# Reading a minibinder interface on allophanate hydrolase subunit 1

The starting design is a 66-residue, three-helix minibinder against allophanate hydrolase subunit 1 from Alphaproteobacteria, possibly a single domain of that protein. All structures and binding effects here, however plausible, are computed predictions rather than measurements.

Target sequence: MTLGRYALMACGDDALRILCGPGDVRHDLASMLTSDHAWLEVVPGRIDVTVAFDPHTHSMNNAHARLMAALENDPGTRRRDQRVHELVVEFGGAAGPDLAPLAARLGRPESEIAGMIENSPLQVDMLGFTPGFAYLAGLDAALVSERLANPRTRVPAGSVGLITGQIGLYALDGPGGWPIVGRVLSPLFDRAAAQPFVLGAGDRVVLRRLTRP

Starting design: MVEELEEQFEAFIDLAESSGNLRGYLRDIRHTLYNFPYFYGDDDDDEAYRIVWRYYRRLRRLVRRR

This is the structural model for those sequences.
Amino acid sequence: MTLGRYALMACGDDALRILCGPGDVRHDLASMLTSDHAWLEVVPGRIDVTVAFDPHTHSMNNAHARLMAALENDPGTRRRDQRVHELVVEFGGAAGPDLAPLAARLGRPESEIAGMIENSPLQVDMLGFTPGFAYLAGLDAALVSERLANPRTRVPAGSVGLITGQIGLYALDGPGGWPIVGRVLSPLFDRAAAQPFVLGAGDRVVLRRLTRP
Amino acid sequence: MVEELEEQFEAFIDLAESSGNLRGYLRDIRHTLYNFPYFYGDDDDDEAYRIVWRYYRRLRRLVRRR
């Protein structure tokens, strides 16, 4: 088994990036590296996985050698724990100001777009942008949407953004240029919890529309 | 954009300090930091990246002081 197949890059003073390509390989590697218990954090990106180490106790060279060794001993089969989050979303209206324009542009009722989102097999692809912001892959490709010409300076926490192929979920208020189609009703951020941000990379997400009479 | 980023991270640090759980917040800022190129990457701004790193190092120091 060859274990030299990934390019490794330093990231800042405390991290190493493994260029492994997109898809489930990122989440599989992240699971293996997390189970190694050698790293302060394991962060999946879009085409890589980044591992953090304590720069006061390990040099970059020591961390690099440890990572090479971990990758050489990779058994090739990984058990992955996948959390599933069911989140209730209020689509449209004040919660989703861009749903009506999107519906008009696609020639579909708003309710049909909401259903297409509900039926999409969504997974957290990575976290980033603002703290706790989740990029979800798996959106129905028929939902074609592009960034707003004029990004908003403040998008409320819970907002559901949509561009082609992706859903974005805001854990905190923040700026953003994605069309907003709804808002998750339960908090994605709990300042008092041991894990303040609810969603993790690799988690599955099911969006359920709020049922109204 | 630079001013909005600084305001956002000042608020984030204030949340982290008031929470009593600096390590949990440090974990989440790493996702923003290490994934920075994927959301600012096409027009990557060296100044914005330096700002995120400055706030990350500040939070890392706070965690070490316990």
């Amino acid at each position: 088994m060859t274990l030299g197949r990934y390019a490794l890059m330093a990231c800042g003073d405390d991290a190493l990036r493994i260029l492994c390509g997109p898809g489930d390989v990122r989440h599989d590697l992240a699971s293996m590296l997390t189970s190694d218990h050698a790293w302060l954090e394991v962060v999946p990106g879009r085409i890589d996985v980044t591992v953090a180490f304590d720069p006061h106790t390990h040099s970059m060279n020591n961390a690099h050698a440890r990572l090479m060794a971990a990758l050489e001993n990779d058994p090739g089969t990984r058990r992955r724990d996948q959390r599933v989050h069911e989140l209730v979303v209020e689509f449209g209206g004040a919660a989703g100001p861009d749903l009506a324009p999107l519906a008009a542009r696609l020639g579909r009722p708003e309710s049909e777009i909401a259903g297409m989102i509900e039926n999409s097999p969504l997974q957290v692809d990575m976290l980033g942008f603002t703290p706790g912001f989740a990029y979800l892959a798996g959106l129905d490709a028929a939902l074609v949407s592009e960034r707003l010409a004029n990004p908003r300076t403040r998008v409320p926490a819970g907002s559901v953004g949509l561009i082609t192929g992706q859903i974005g979920l805001y854990a905190l208020d923040g700026p953003g240029g994605w069309p907003i189609v709804g808002r998750v009703l339960s908090p994605l951020f709990d300042r008092a919890a041991a894990q303040p941000f609810v969603l993790g990379a690799g988690d599955r997400v099911v969006l359920r529309r709020l049922t109204r009479p | 954009m630079v001013e909005e980023l600084e305001e956002q991270f000042e608020a984030f640090i204030d949340l982290a300090e008031s929470s009593g759980n600096l390590r949990g917040y440090l974990r989440d800022i790493r996702h923003t930091l290490y994934n920075f190129p994927y959301f600012y990457g096409d027009d990557d701004d060296d100044e914005a990246y330096r700002i995120v790193w400055r706030y990350y190092r500040r939070l890392r120091r706070l965690v070490r002081r316990r």

Binder helix 2 lies across the target's strands and adjoining loops. Helix 1 meets the target loops bearing Pro131, Phe189 and Phe197, while helix 3 faces the target's acidic Asp13, Asp14 and Asp54. All mutations are in the binder, and each mutant is compared with the baseline, the best design up to that point.

## 1. Arg30His and Arg60Tyr

Together, Arg30His and Arg60Tyr are predicted to weaken binding. His30 keeps the contact with target Glu41 but no longer reaches Ala52. Tyr60 trades salt bridges with target Asp13 and Asp14 for packing against Leu40 and a hydrogen bond to Asp54. Losing a positive charge beside the acidic loop is a plausible cost, though either mutation could be responsible. Neither is kept.

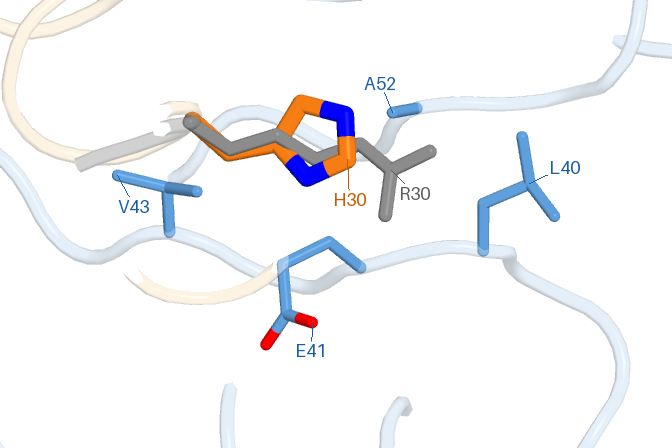
Arg30His near target Glu41 and Ala52, with the old side chain gray, the new one orange and target residues blue. Each close-up shows one of several predicted models, with close polar atoms joined by dashes; the description keeps to bonds found in a majority of the models.

## 2. Arg64Glu

Arg64Glu leaves predicted binding about the same. Arg64 forms a salt bridge with target Asp54 and rests against His56, whereas glutamate hydrogen-bonds to that histidine. Tolerance of a charge reversal suggests that this salt bridge, near the binder's end, contributes little. The baseline stands.

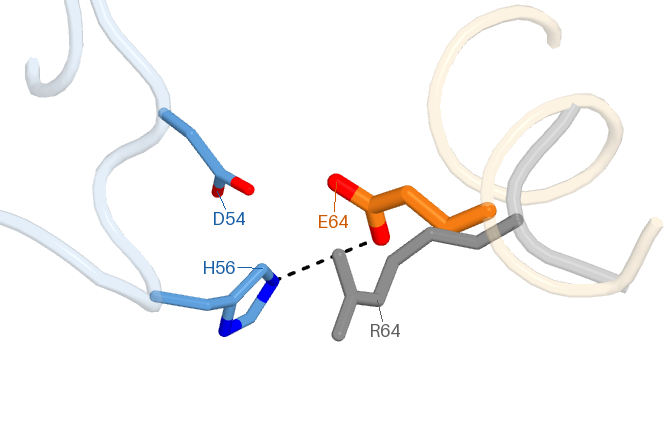
Arg64Glu beside target Asp54 and His56.

## 3. Phe39Ser

With Phe39Ser, the modelled interface improves. At the end of helix 2, phenylalanine lies against target Gly128, Phe129 and Tyr135. Serine still touches target Phe129 and adds a hydrogen bond to its backbone, although binder Tyr38 loses its bond to the backbone of target Ile47. A small polar group may suit this loop's exposed backbone better than a bulky ring. This mutant becomes the baseline.

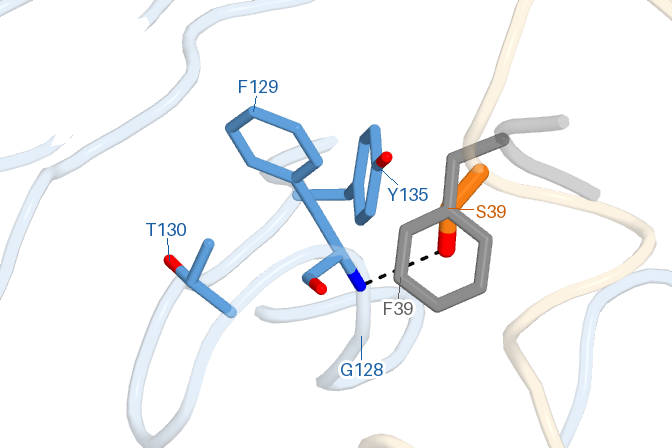
Phe39Ser with target Gly128, Phe129 and Tyr135.

## 4. Tyr34Arg

Tyr34Arg is predicted to weaken binding greatly. On helix 2, Tyr34 nestles among target Cys11, Ala15, Val43, Thr50 and Ala52, hydrogen-bonds to Asp14, and bonds through its own backbone to target Arg17. The mutant cannot be placed reliably, so its contacts are unknown. A flexible, charged side chain probably fits this largely nonpolar patch poorly. Tyrosine stays.

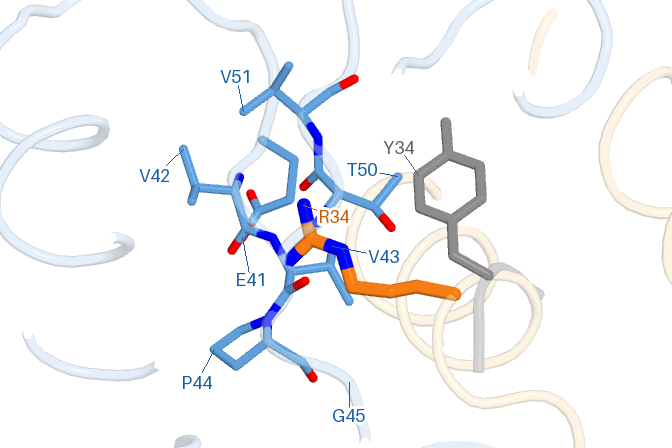
Tyr34Arg, superimposed on the earlier design's pose, near target Val43, Pro44 and Thr50.

## 5. Asp28Gln

The mutation Asp28Gln is predicted to strengthen binding. Aspartate on helix 2 touches only target Phe197, while the longer glutamine also reaches Pro131 and Gly132. Binder Thr32 gains a hydrogen bond to the backbone of target Phe129. Extra reach and the removal of a charge beside nonpolar groups may both help. Gln28 joins Ser39 in the baseline.

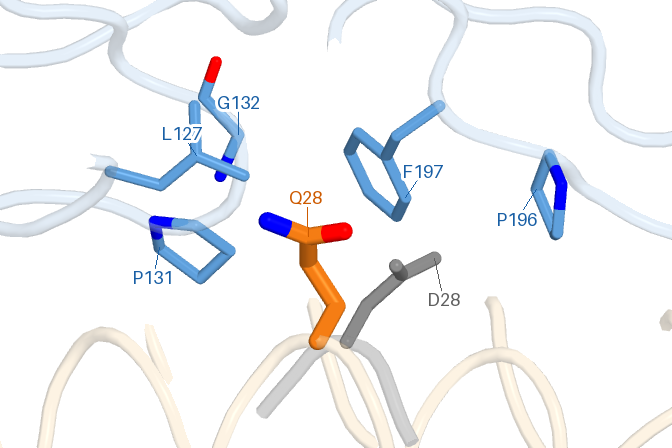
Asp28Gln among target Pro131, Gly132 and Phe197.

## 6. Glu4Lys

The modelled interface is about as good with Glu4Lys as without it. Glu4, early in helix 1, leans on target Thr153, and lysine finds no lasting partner. Neither that contact nor the sign of the charge appears to matter much. The mutation is not carried forward.

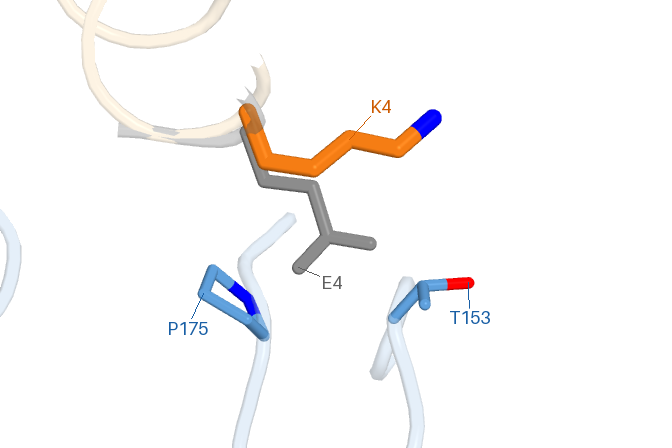
Glu4Lys near target Thr153 and Pro175.

## 7. Tyr56Asp

After Tyr56Asp, the modelled interface deteriorates. The helix 3 tyrosine both lies against target Asp14 and hydrogen-bonds to it. Aspartate makes no stable contact and may be repelled by the acidic loop. Binder Gln28 also loses touch with target Pro131 and Gly132, as does binder Arg30 with target Ala52. The baseline keeps Tyr56.

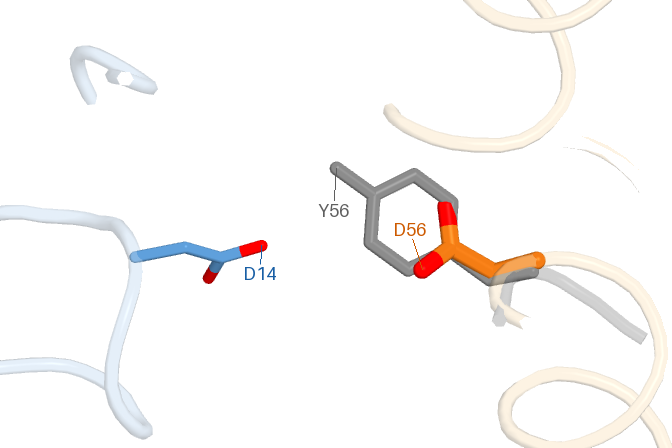
Tyr56Asp opposite target Asp14.

## 8. Asn21Met and Tyr34Ile

Combining Asn21Met with Tyr34Ile makes the modelled interface deteriorate sharply. In the binder's first connecting loop, Met21 replaces a hydrogen bond to the backbone of target Ala194 with simple packing. Ile34 retains target Val43 and Thr50 but loses Cys11, Ala15 and Ala52, along with the bonds to Asp14 and Arg17. Given mutant 4, position 34 is the likelier cause, although Met21 may contribute. Both mutations are dropped.

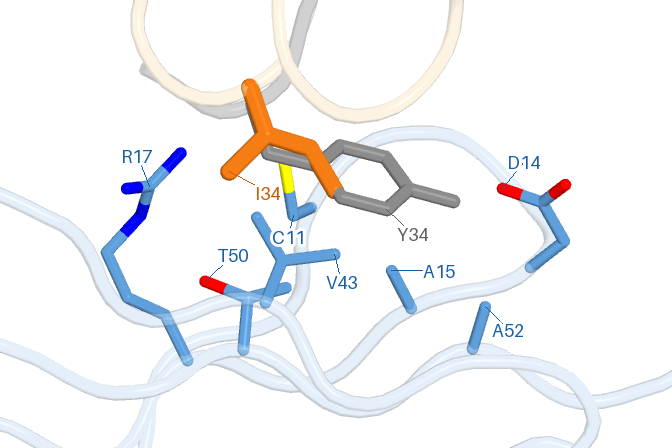
Tyr34Ile amid target Cys11, Asp14, Val43, Thr50 and Ala52.

## 9. His31Asn

His31Asn has little effect on predicted binding. Like histidine, asparagine sits against target Val43 and Leu127, so the ring seems dispensable at this helix 2 position. Among the shifts nearby, binder Arg30 gains a salt bridge with target Glu41, while binder Gln28 loses target Gly132. The baseline is unchanged.

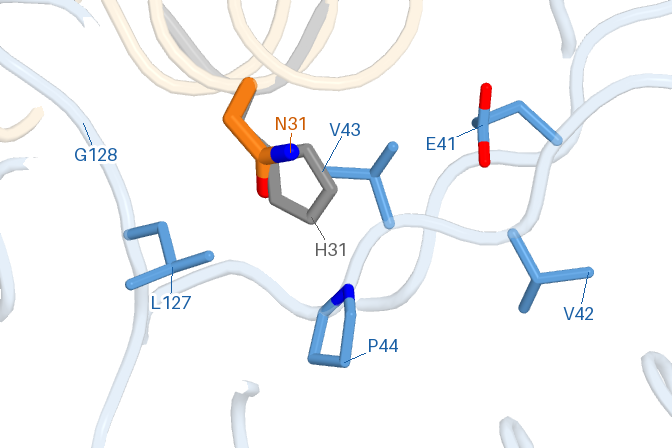
His31Asn against target Val43 and Leu127.

## 10. Ser39Phe and Arg60Lys

The pair Ser39Phe and Arg60Lys is predicted to weaken binding. Phenylalanine recovers its original packing but gives up serine's hydrogen bonds, which in this baseline go to target Tyr135 and the Phe129 backbone. Lys60 pairs with target Asp14 but not Asp13, whereas arginine's broader charged group spans both. Undoing mutant 3 could explain the result alone, so lysine's own effect is unresolved. Neither is adopted.

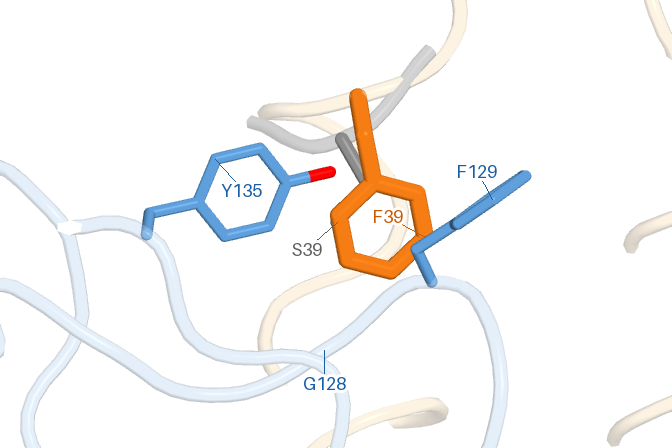
Ser39Phe beside target Gly128, Phe129 and Tyr135.

## 11. Phe9Val and Thr32Lys

With Phe9Val and Thr32Lys, the modelled interface deteriorates severely. In the baseline, binder Phe9 touches target Pro131, and binder Thr32 bonds to the backbone of target Phe129. No dependable arrangement emerges for the mutant. Valine may leave a gap, or lysine may crowd the same target loop, but these effects cannot be separated. The mutant is discarded.

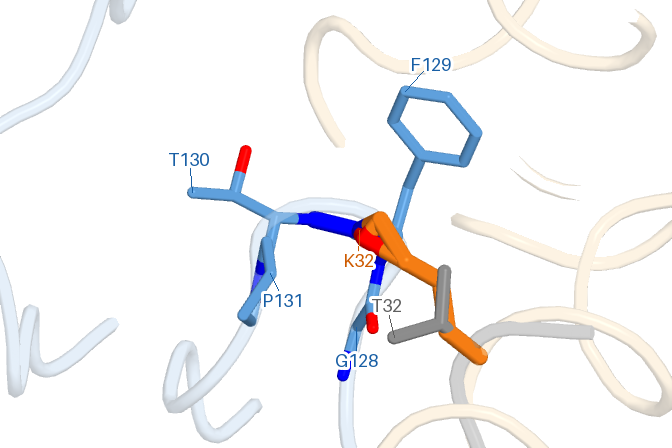
Thr32Lys by the target loop from Gly128 to Pro131.

## 12. Asn35Asp

Asn35Asp is predicted to weaken binding by a wide margin. Asn35, on helix 2, hydrogen-bonds to the backbone of target Pro44 and Leu127. Aspartate instead forms a salt bridge with target Arg46 and bonds to Tyr135 and the Phe129 backbone. Meanwhile, binder Tyr34 loses target Asp14 and Ala52, and binder Ser18 loses target Arg191.

An amide can donate hydrogen bonds to backbone carbonyls, and a carboxylate cannot. The new partners apparently fail to compensate for a disturbed fit, and Asn35 is retained.

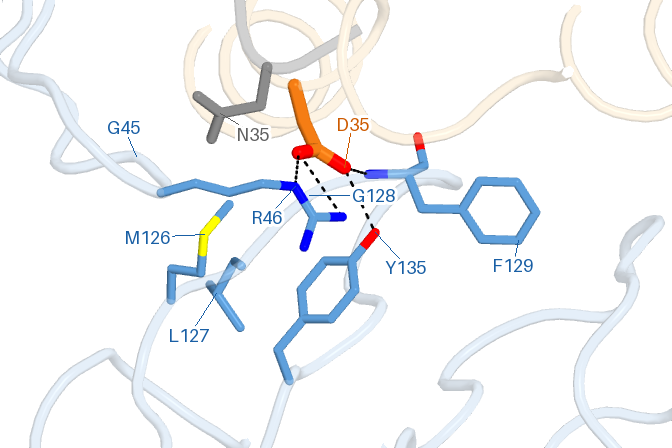
Asn35Asp with target Arg46, Leu127, Phe129 and Tyr135.

## 13. Arg64Tyr

Predicted binding holds steady with Arg64Tyr. The salt bridge to target Asp54 and hydrogen bond to His56 give way to ring packing against target Leu40, Asp54, Pro55 and His56. Positive, negative and aromatic side chains have now fared alike here, suggesting a permissive edge position. The baseline keeps arginine.

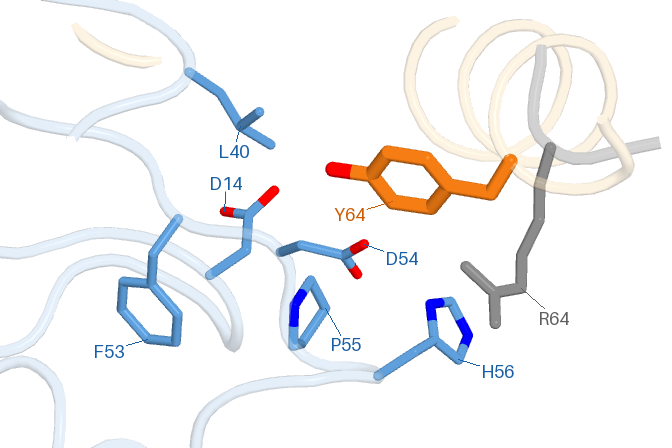
Arg64Tyr near target Leu40, Asp54, Pro55 and His56.

## 14. Gln8Phe and Phe12Tyr

When Gln8Phe and Phe12Tyr are made together, the modelled interface improves. On helix 1, Gln8 touches target Thr130 and bonds to the Asp173 backbone. Phe8 gives up that bond but spreads across target Thr130, Pro131, Leu172, Asp173 and Gly174. Tyr12 keeps target Pro131 and Phe197 and adds Leu172. Binder Ile29 also reaches target Pro131, while binder Thr32 loses its hydrogen bond to target Phe129.

Broader aromatic cover of neighbouring target loops probably explains the gain, though neither mutation can be credited alone. Both enter the baseline.

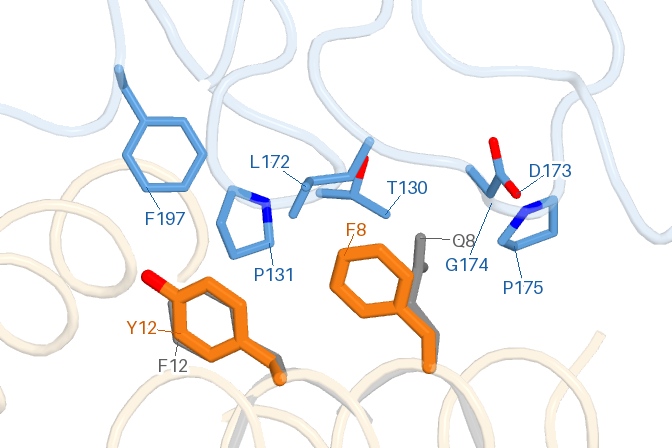
Gln8Phe and Phe12Tyr with target Thr130, Pro131, Leu172 and Phe197.

## 15. Thr32Val

Thr32Val makes no clear difference to predicted binding. Threonine touches target Phe129, and the similarly shaped valine also meets Thr130 and Pro131, while binder Ile29 loses that proline. The hydroxyl seems unnecessary in this baseline, and the packing changes may cancel. Threonine remains.

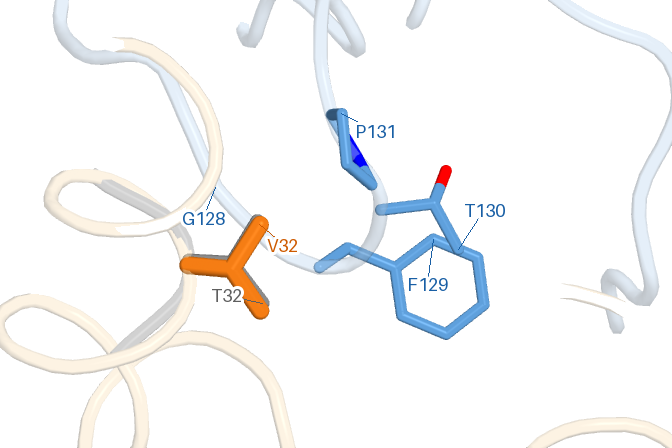
Thr32Val alongside target Phe129, Thr130 and Pro131.

## 16. Leu15Glu and Tyr25Phe

With Leu15Glu and Tyr25Phe, the modelled interface neither improves nor deteriorates appreciably. Glu15 on helix 1 preserves leucine's contact with target Phe189 and adds a salt bridge to Arg191. Phe25 on helix 2 stays against target Phe189 and Pro196 but loses Phe197. These changes may offset each other, or each may be minor. The pair is set aside.

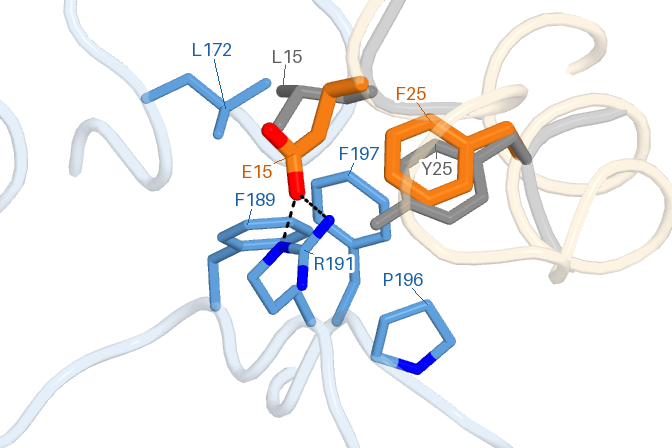
Leu15Glu and Tyr25Phe near target Phe189, Arg191, Pro196 and Phe197.

## 17. Leu15Glu

Leu15Glu alone leaves predicted binding essentially level. Glutamate again pairs with target Arg191, this time without touching Phe189, and binder Tyr25 and Ile29 lose some packing. The salt bridge brings no evident net benefit, perhaps because pairing charges means stripping water from them. Leucine stays.

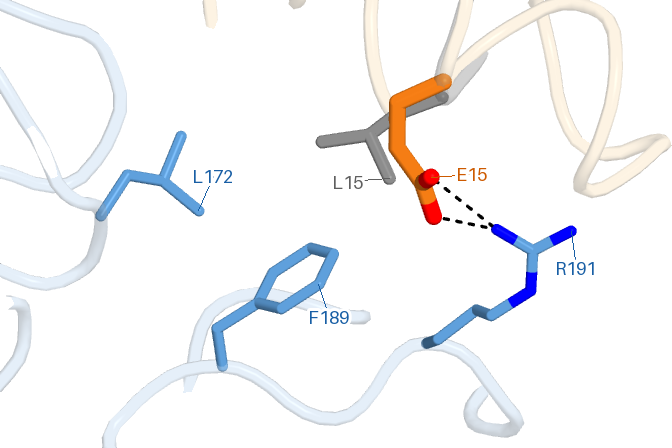
Leu15Glu beside target Phe189 and Arg191.

## 18. Ser18Glu and Tyr25Phe

The mutant carrying Ser18Glu and Tyr25Phe is predicted to bind about as well as the baseline. Glu18 turns serine's hydrogen bond with target Arg191 into a salt bridge, again without evident gain. Phe25 matches tyrosine's contacts with target Phe189, Pro196 and Phe197, suggesting that the hydroxyl adds little. Neither mutation is carried forward.

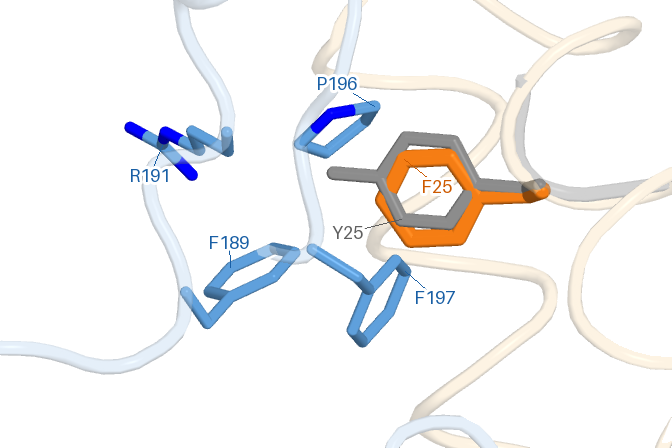
Tyr25Phe among target Phe189, Pro196 and Phe197.

## The resulting design

The best design overall is mutant 14, which carries Gln8Phe, Phe12Tyr, Asp28Gln and Phe39Ser. Its interface is modelled with confidence, and it is predicted to bind far better than the starting design.

Final design: MVEELEEFFEAYIDLAESSGNLRGYLRQIRHTLYNFPYSYGDDDDDEAYRIVWRYYRRLRRLVRRR

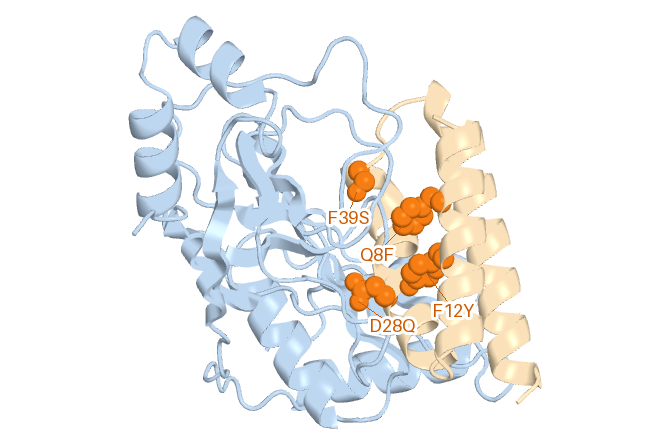
The whole final complex, with the target pale blue, the binder pale orange and side chains that differ from the start as orange spheres.

## What this target wants from a binder

The predictions favor an interface centred on helix 2. Binder position 34 suits tyrosine, whose ring covers the patch around target Val43 while its hydroxyl reaches Asp14. Position 35 suits a neutral amide that can donate hydrogen bonds to the target backbone. Serine is preferred to phenylalanine at 39, and glutamine to aspartate at 28. Binder Tyr38 also makes broad contact, though no mutant tests it.

On the flanks, the models favor binder Phe8 and Tyr12 together over target Pro131 and Leu172, and binder Tyr56 against target Asp14. Keeping binder Arg60 beside that acidic loop looks prudent, but the evidence comes only from double mutants.

The predictions argue against arginine at 34, aspartate at 35 or 56, and the pairings of Met21 with Ile34 and Val9 with Lys32. Binder positions 4, 15, 18, 25, 31 and 64 tolerate the replacements tried, as 32 tolerates valine, and new salt bridges to target Arg191 bring no clear gain. Overall, the predictions favor aromatic cover and well-matched backbone hydrogen bonds over added charge pairs.